The target is an L,D-TPase catalytic domain-containing protein from Cyanophyceae.

Target sequence: MKPKSIITKKALNELYLKPNEKIHLVIRLSDRRVYVYQQDQLKTTYPIAIGREGWETPTGTHKVIQKIPNPSWKHPFTGEIIPPGPENPLGERWIGFWTDGTNYIGFHGTPNEETVGQAVSHGCVRMLNQDVLALFEKVGIGTTVVVEP

Starting minibinder sequence: NKEFDAYEKAVKELLKEELTEEELLAIQNDLILYVQENYNELDEEAKERFKRLIELVKKRGVDIEIYPGDGGVVYIYKIRV

Here is the predicted structure of the unmutated complex.
Amino acid sequence: MKPKSIITKKALNELYLKPNEKIHLVIRLSDRRVYVYQQDQLKTTYPIAIGREGWETPTGTHKVIQKIPNPSWKHPFTGEIIPPGPENPLGERWIGFWTDGTNYIGFHGTPNEETVGQAVSHGCVRMLNQDVLALFEKVGIGTTVVVEP
Amino acid sequence: NKEFDAYEKAVKELLKEELTEEELLAIQNDLILYVQENYNELDEEAKERFKRLIELVKKRGVDIEIYPGDGGVVYIYKIRV
């Protein structure tokens, strides 16, 4: 067991906010891709799955509000709790950027990598697990996420 | 749970400060990680104090639901994958 350090404003900034990075993200839904900009320069891009018709990934300007490694998932309709592992639809990382107070949308991995590139989700942005691991290390809470058609 | 007592005190001291929205979100994220790693090791009295700590943070910031579960796995909630 690792003892937890005393949490301070400085610790929060270092762990979650990454104030020295000028990263922003653009999701272009028509491309089925997320584009990662650093200091307004395109650094990399990843293929993504997006929300299907009737369950569109919300357009607009959002910010990362959550970063959780190895997330558990509670099914929003059945209440079933799925621990981290191969049956968990979130895969290895969760990066939340939108909520209506009850539901959440964000980037996550997937056990079904063949769906990446398709408009098939209920709003969330699915990524290959290796790609969401890389993205997780680049973003902090407050990172801008722009969702465009 | 002496480690939880220190954590609870530190969070409560942070909540007395002027905090940006992003700092409040970071505290909420840290509470989620704390549940992920530690909640099931807390005794029942500490679990109740932790639930109250979650409510204090919610009153200061974004209305986010964190439900620590008896299985130690419930804190990202109502995600429509």

All structures and effects on binding described here are computed predictions, not laboratory measurements.

Do the binder mutations Leu14Glu, Ala26Tyr and Asp30Val leave predicted affinity intact?

Result: No, predicted affinity drops, and the starting design remains the current lead. Leu14, in the first helix, lies against target Ile7, Thr8 and Lys9, whereas glutamate meets target Lys4 and Ile6. In the second helix, Tyr26 keeps alanine's contact with target Tyr16 but loses Leu12. Val30 cannot form aspartate's salt bridge to target Lys4 or its hydrogen bond to Tyr16. The binder also shifts, and its Glu17 and Glu18 release target Lys9.

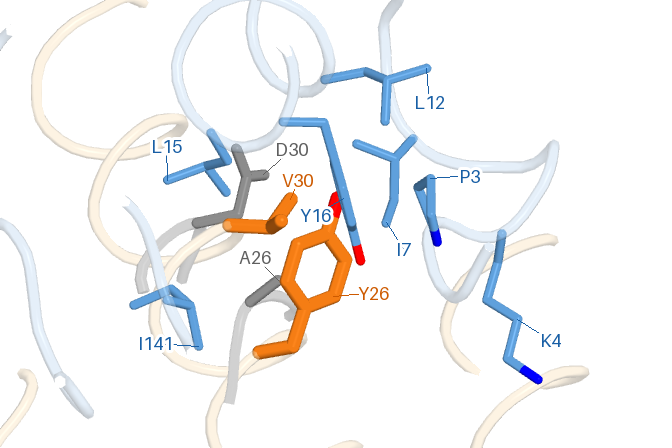
Ala26Tyr and Asp30Val with target Lys4, Ile7, Leu12 and Tyr16, showing old side chains in gray, new ones in orange and target residues in blue. These views use one predicted model apiece and draw its polar contacts as dashes; the discussion ignores those that don't recur across predictions.

Are Asp70Pro and Lys78Asn bad news for binding?

Result: No, predicted binding rises, and this design becomes the current lead. In the binder's tail, Asn78 trades lysine's contacts with target Pro76 and Thr102 for Asn103, keeping the backbone hydrogen bond to target Tyr104. Binder Tyr77 and Arg80 gain contact with target Tyr104 and Ile105, respectively. Position 70 has no lasting target contact, though proline may stiffen its loop. Either mutation could be responsible.

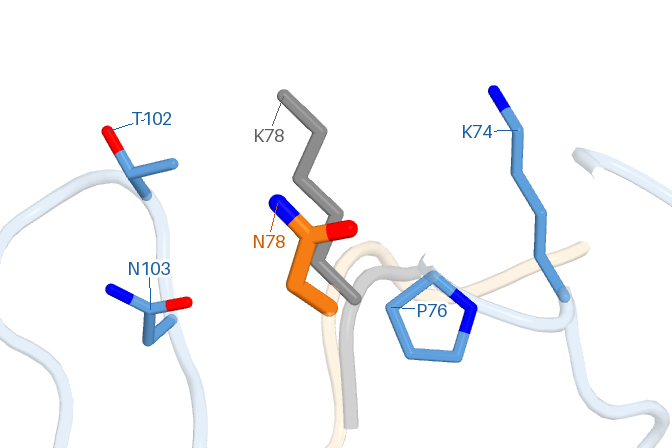
Lys78Asn with target Pro76, Thr102 and Asn103.

Is the design with Glu22Leu, Val35Ala and Tyr75Pro predicted to bind less or more avidly than the current lead?

Result: More avidly, so all three mutations are carried forward. Glu22, in the second helix, only grazes the target, while leucine settles against target Leu17, Ile141 and Gly142. This nonpolar patch plausibly suits a hydrocarbon side chain better than a charge. Position 35 stays clear of the target, and Pro75 gives up tyrosine's contacts with target Lys74 and Ile81, although binder Val74 now reaches target Trp73 and Lys74. The credit cannot be divided.

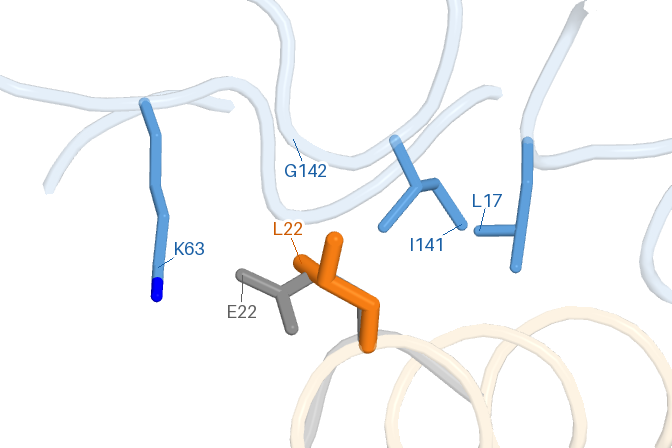
Glu22Leu with target Leu17, Ile141 and Gly142.

Is Leu22Ala with Gly72Asp an upgrade over the current lead?

Result: No, it is a large predicted downgrade. Alanine only brushes target Leu17 and Ile141, probably being too short to cover the patch, and binder Glu23 loses its salt bridge to target Lys9. Asp72 makes little contact, like the glycine before it, but losing glycine's flexibility at the start of a binder strand may also cost something.

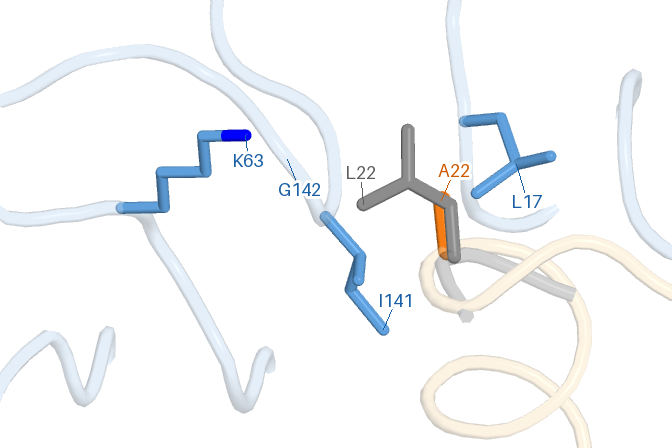
Leu22Ala with target Leu17, Ile141 and Gly142.

Does predicted affinity survive Leu14Asp, Ala26Lys and Asn29Glu?

Result: No, it falls. Asp14 hydrogen-bonds to target Ser5 and still touches Thr8, but leaves Ile7 and Lys9. Lys26 exchanges target Leu12 and Tyr16 for Ile141. Glu29, also in the second helix, lacks asparagine's hydrogen bond to the backbone of target Lys67. The binder shifts and loses its salt bridges to target Lys9. Added charges seem poorly suited to these largely nonpolar surfaces.

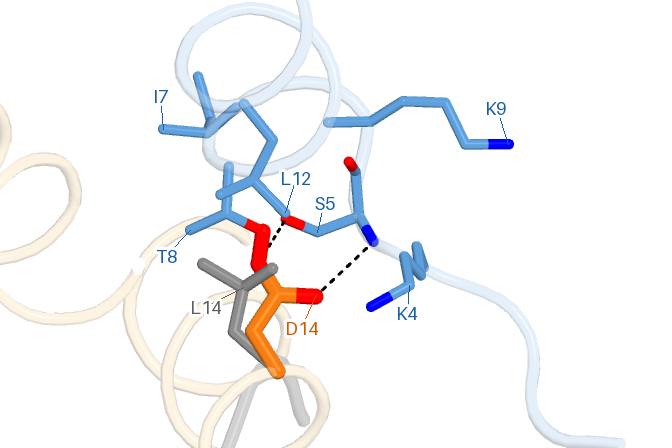
Leu14Asp with target Ser5, Ile7, Thr8 and Lys9.

Do Ala26Ile, Gly69Phe and Asn78Lys spell trouble for binding?

Result: Yes, predicted binding suffers. Ile26 adds target Leu17 and Ile141 to alanine's contacts. Phe69, on the binder's first strand, reaches target Ser72, Ile81 and Pro83, where glycine hardly made contact. Lys78 keeps asparagine's partners. Binder Gln36 does lose a hydrogen bond to the backbone of target Asn70, but the contacts do not clearly explain the decline. Touching more of the target is no guarantee of improvement.

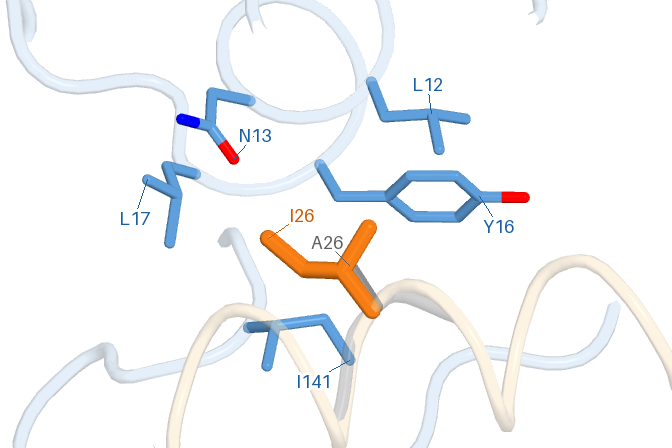
Ala26Ile with target Leu12, Tyr16, Leu17 and Ile141.

With Glu17Ile and Ala26Leu, is the binder expected to hold the target less or more avidly?

Result: Less avidly, so the current lead stands. Leu26 extends beyond target Leu12 and Tyr16 to Asn13, Leu17 and Ile141. Ile17, in the loop between the first two helices, still touches target Lys9 but has no charge to sustain glutamate's salt bridge. Losing that pairing may outweigh any benefit of the extra nonpolar contact.

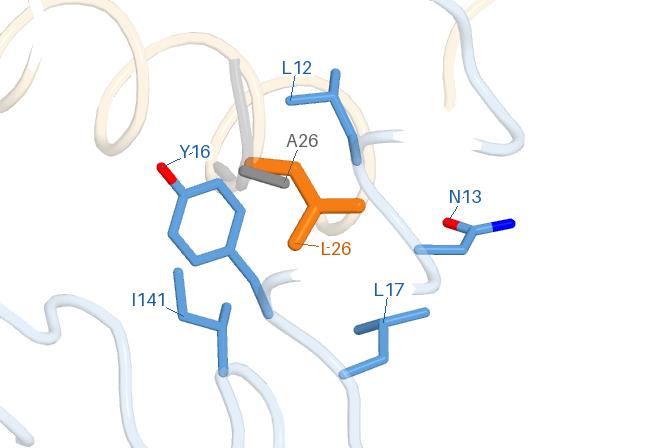
Ala26Leu with target Leu12, Asn13, Tyr16, Leu17 and Ile141.

Is Val74Met with Asn78Arg a step up from the current lead?

Result: No, it is a predicted step down. Val74, on the binder's second strand, rests against target Ser72, Trp73, Lys74 and Ile81, while the longer methionine only skims Ser72. Arg78 retains the backbone hydrogen bond to target Tyr104 but loses Asn103. Both sites may prefer compact side chains.

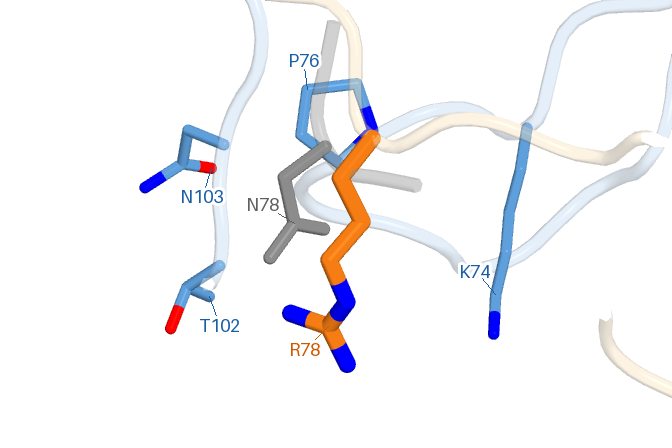
Asn78Arg with target Thr102 and Asn103.

Is predicted affinity unchanged by Ala26Leu, Leu33Val and Ala46Asp?

Result: No, it increases, and this design becomes the current lead. Leu26 bridges target Leu12, Leu17 and Ile141, though it leaves Tyr16. Further along that helix, Val33 largely withdraws from leucine's contacts with target Tyr16, Ile68 and Pro69. Position 46, in the third helix, stays off the interface. Ala26Leu fared worse alongside Glu17Ile, so its companions matter. Perhaps the smaller residue at 33 lets the helix accommodate a larger one at 26.

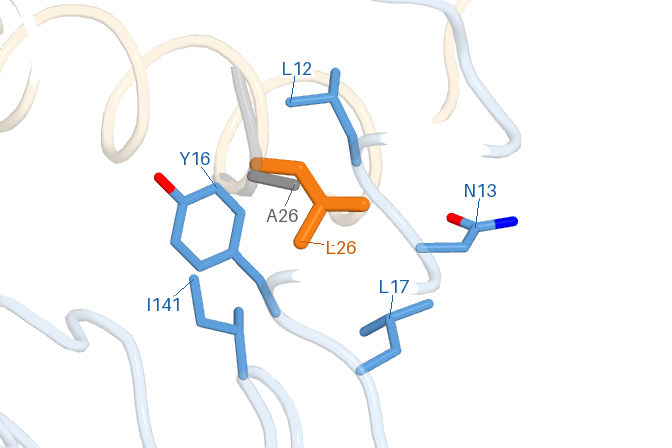
Ala26Leu with target Leu12, Leu17 and Ile141.

Are Leu14Phe, Tyr67Leu and Gly69Ile bad news for binding?

Result: Yes, predicted binding weakens. Phe14 keeps leucine's partners and adds target Leu12, but binder Val11 loses target Ile7, possibly because the ring needs more room. On the first strand, Leu67 retains target Ile81 but drops tyrosine's contact with Lys74, and Ile69 meets Ile81 more fully than glycine does. Binder Asn78 also loses a backbone hydrogen bond to target Thr102. No single cause stands out.

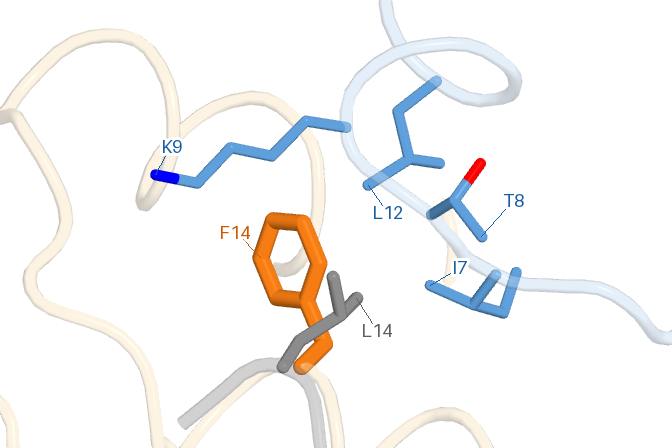
Leu14Phe with target Ile7, Thr8, Lys9 and Leu12.

Should the design with Lys9Glu, Asp43Ser and Val73Pro bind less or more avidly than the current lead?

Result: Less avidly, according to the prediction. Binder positions 9 and 43 make no steady target contact before or after. Val73 lightly touches target Ser72 and Ile81; proline loses even that, and neighbouring Val74 loses target Trp73. Proline lacks a backbone NH and restricts the chain, so it may distort this part of the second strand.

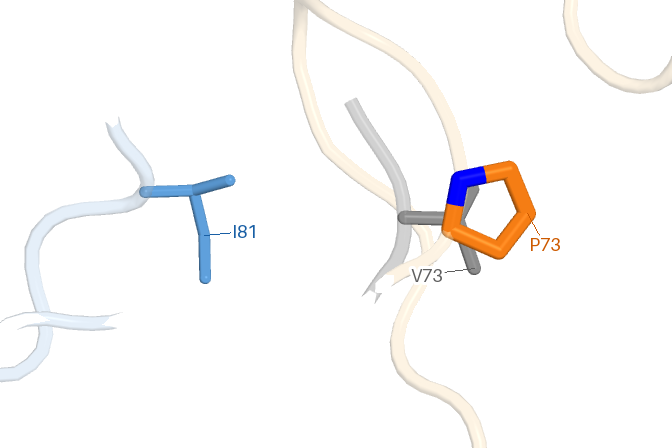
Val73Pro with target Ile81.

Is Lys9Glu with Val74Ala an upgrade?

Result: No, it is a predicted sideways move, and the current lead is kept. Binder Glu9, in the first helix, remains out of contact. Ala74 preserves valine's contacts with target Ser72, Trp73 and Ile81 and adds Lys74, so a small side chain appears sufficient here. Unless the two effects cancel, Lys9Glu is unlikely to explain the previous design's decline.

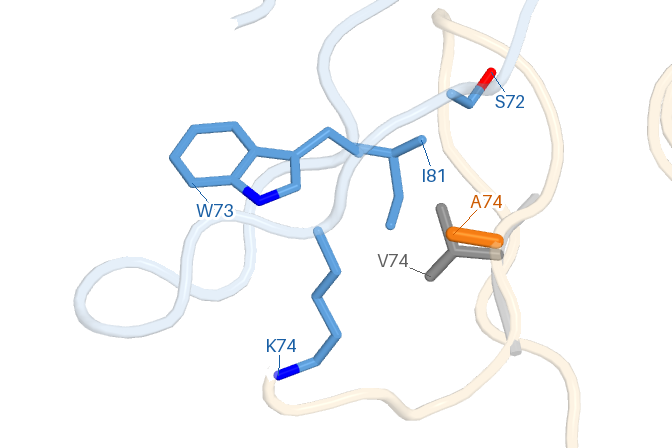
Val74Ala with target Ser72, Trp73, Lys74 and Ile81.

Do Gln28Met, Asp63Pro and Pro68Phe leave predicted affinity intact?

Result: No, it drops. Position 28, in the second helix, stays clear of the target. Pro63, in a loop, just grazes target Tyr104, and Phe68, on the first strand, loses proline's faint contact with target Ile81. Elsewhere, binder Tyr77 and Asn78 lose hydrogen bonds to target Gln66 and Thr102, respectively. Moving prolines may reshape the backbone that positions the tail.

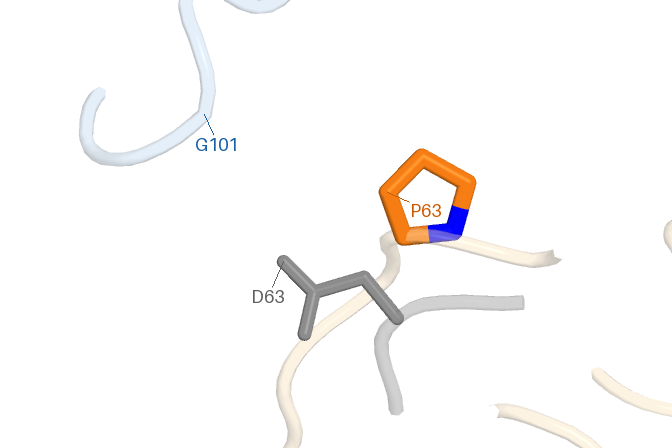
Asp63Pro with target Gly101.

Do Glu17Tyr, Gln36Phe and Val81Ser hurt binding?

Result: Yes, predicted binding suffers badly. Tyr17 touches target Lys9 without a salt bridge. Phe36, in the second helix, cannot replace glutamine's hydrogen bond to the backbone of target Ser72. At the tip of the tail, Val81 nestles against target Trp73, Pro89 and His108, with a backbone hydrogen bond to His122. The small, polar serine trades these for a backbone hydrogen bond to target Arg126. Each loss could contribute.

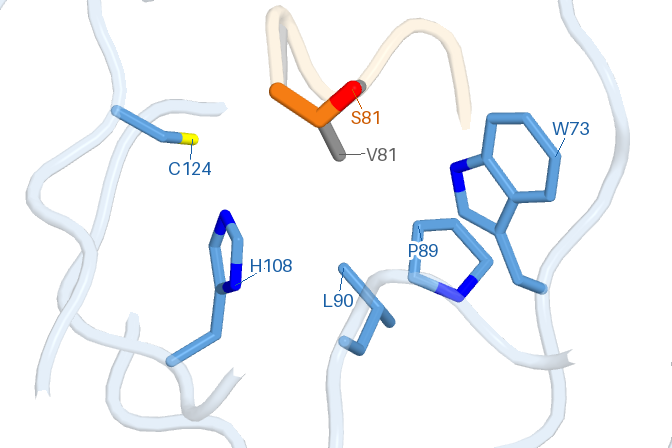
Val81Ser with target Trp73, Pro89 and His108.

Is the combination of Lys9Glu, Asp63Pro and Val73Pro predicted to bind less or more avidly than the current lead?

Result: Far less avidly. Binder Glu9 again has no partner, Pro63 only skims target Tyr104, and Pro73 slips out of contact as binder Val74 loses target Trp73. These modest changes do not explain so large a fall. Each proline appears in an earlier, poorer design, so their backbone constraints may compound.

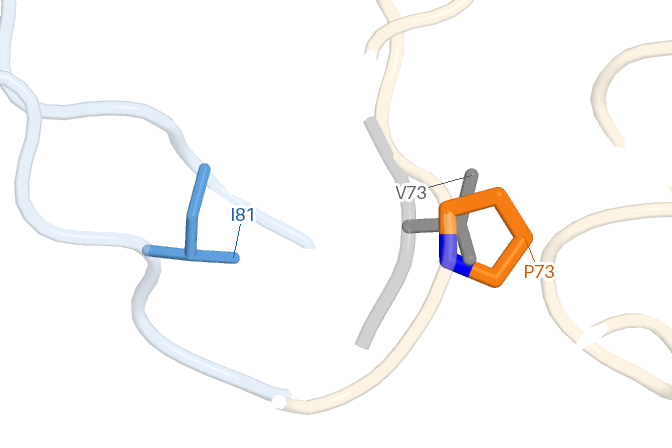
Val73Pro with target Ile81.

Do Tyr77Leu, Asn78Thr and Ile79Leu together upgrade the current lead?

Result: No, they are a large predicted downgrade. Leu77 exchanges tyrosine's hydrogen bond to target Gln66 and contact with Tyr104 for a backbone hydrogen bond to Lys74 and contact with Trp94. Thr78 touches target Pro76 but loses the backbone hydrogen bonds to Thr102 and Tyr104. Leu79 keeps isoleucine's partners, target Leu90 and Trp94, and adds Trp73 and Tyr104. The tail appears to sit differently, with new contacts failing to compensate for its lost anchors.

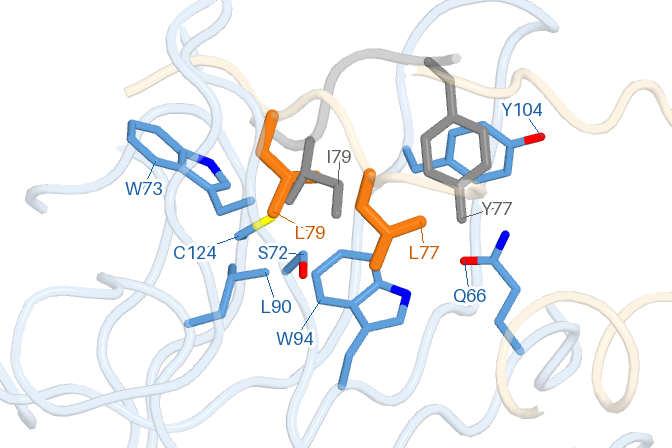
Tyr77Leu and Ile79Leu with target Gln66, Trp73, Leu90, Trp94 and Tyr104.

The best design overall carries Glu22Leu, Ala26Leu, Leu33Val, Val35Ala, Ala46Asp, Asp70Pro, Tyr75Pro and Lys78Asn. It is predicted to bind far better than the start, with a confidently modelled interface.

Final sequence: NKEFDAYEKAVKELLKEELTELELLLIQNDLIVYAQENYNELDEEDKERFKRLIELVKKRGVDIEIYPGPGGVVPIYNIRV

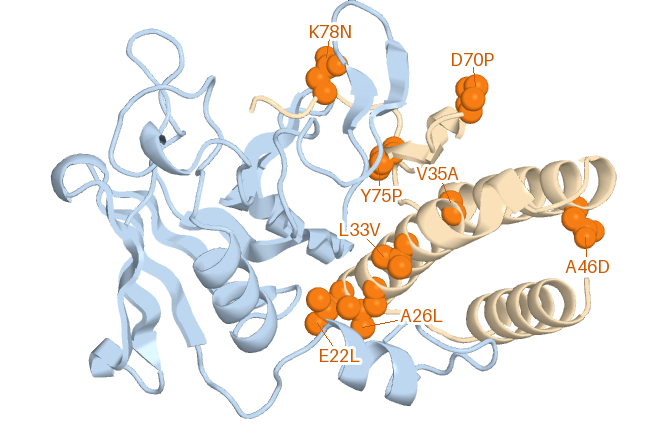
The final complex, with the target in pale blue, the binder in pale orange and side chains that differ from the start as orange spheres.

What does this target want from a binder? Along the helices and their connecting loop, the predictions favor nonpolar contact flanked by polar anchors. Binder Leu14 lies against target Ile7, Thr8 and Lys9, while Leu22 and Leu26 cover the patch formed by target Leu12, Leu17 and Ile141, with Leu26 favored only in the company of Val33 and Asp46. Acidic side chains at binder positions 17 and 23 pair with target Lys9. Binder Asn29, Asp30 and Gln36 supply hydrogen bonds to target Lys67, Tyr16 and Ser72, respectively.

Toward the tail, the predictions favor valine or alanine at binder position 74, Tyr77 to hydrogen-bond with target Gln66, and Asn78 with its backbone paired to target Thr102 and Tyr104. Nonpolar Ile79 and Val81 meet the surface around target Trp73, Leu90 and Trp94, and binder Arg80, never varied, adds backbone hydrogen bonds between them.

Although the mutations come in groups and none is isolated, the predictions argue against charges at binder positions 14 and 26, an uncharged residue at 17, alanine at 22, bulky residues at 69, prolines at 63 or 73, long side chains at 74 or 78, and serine at 81.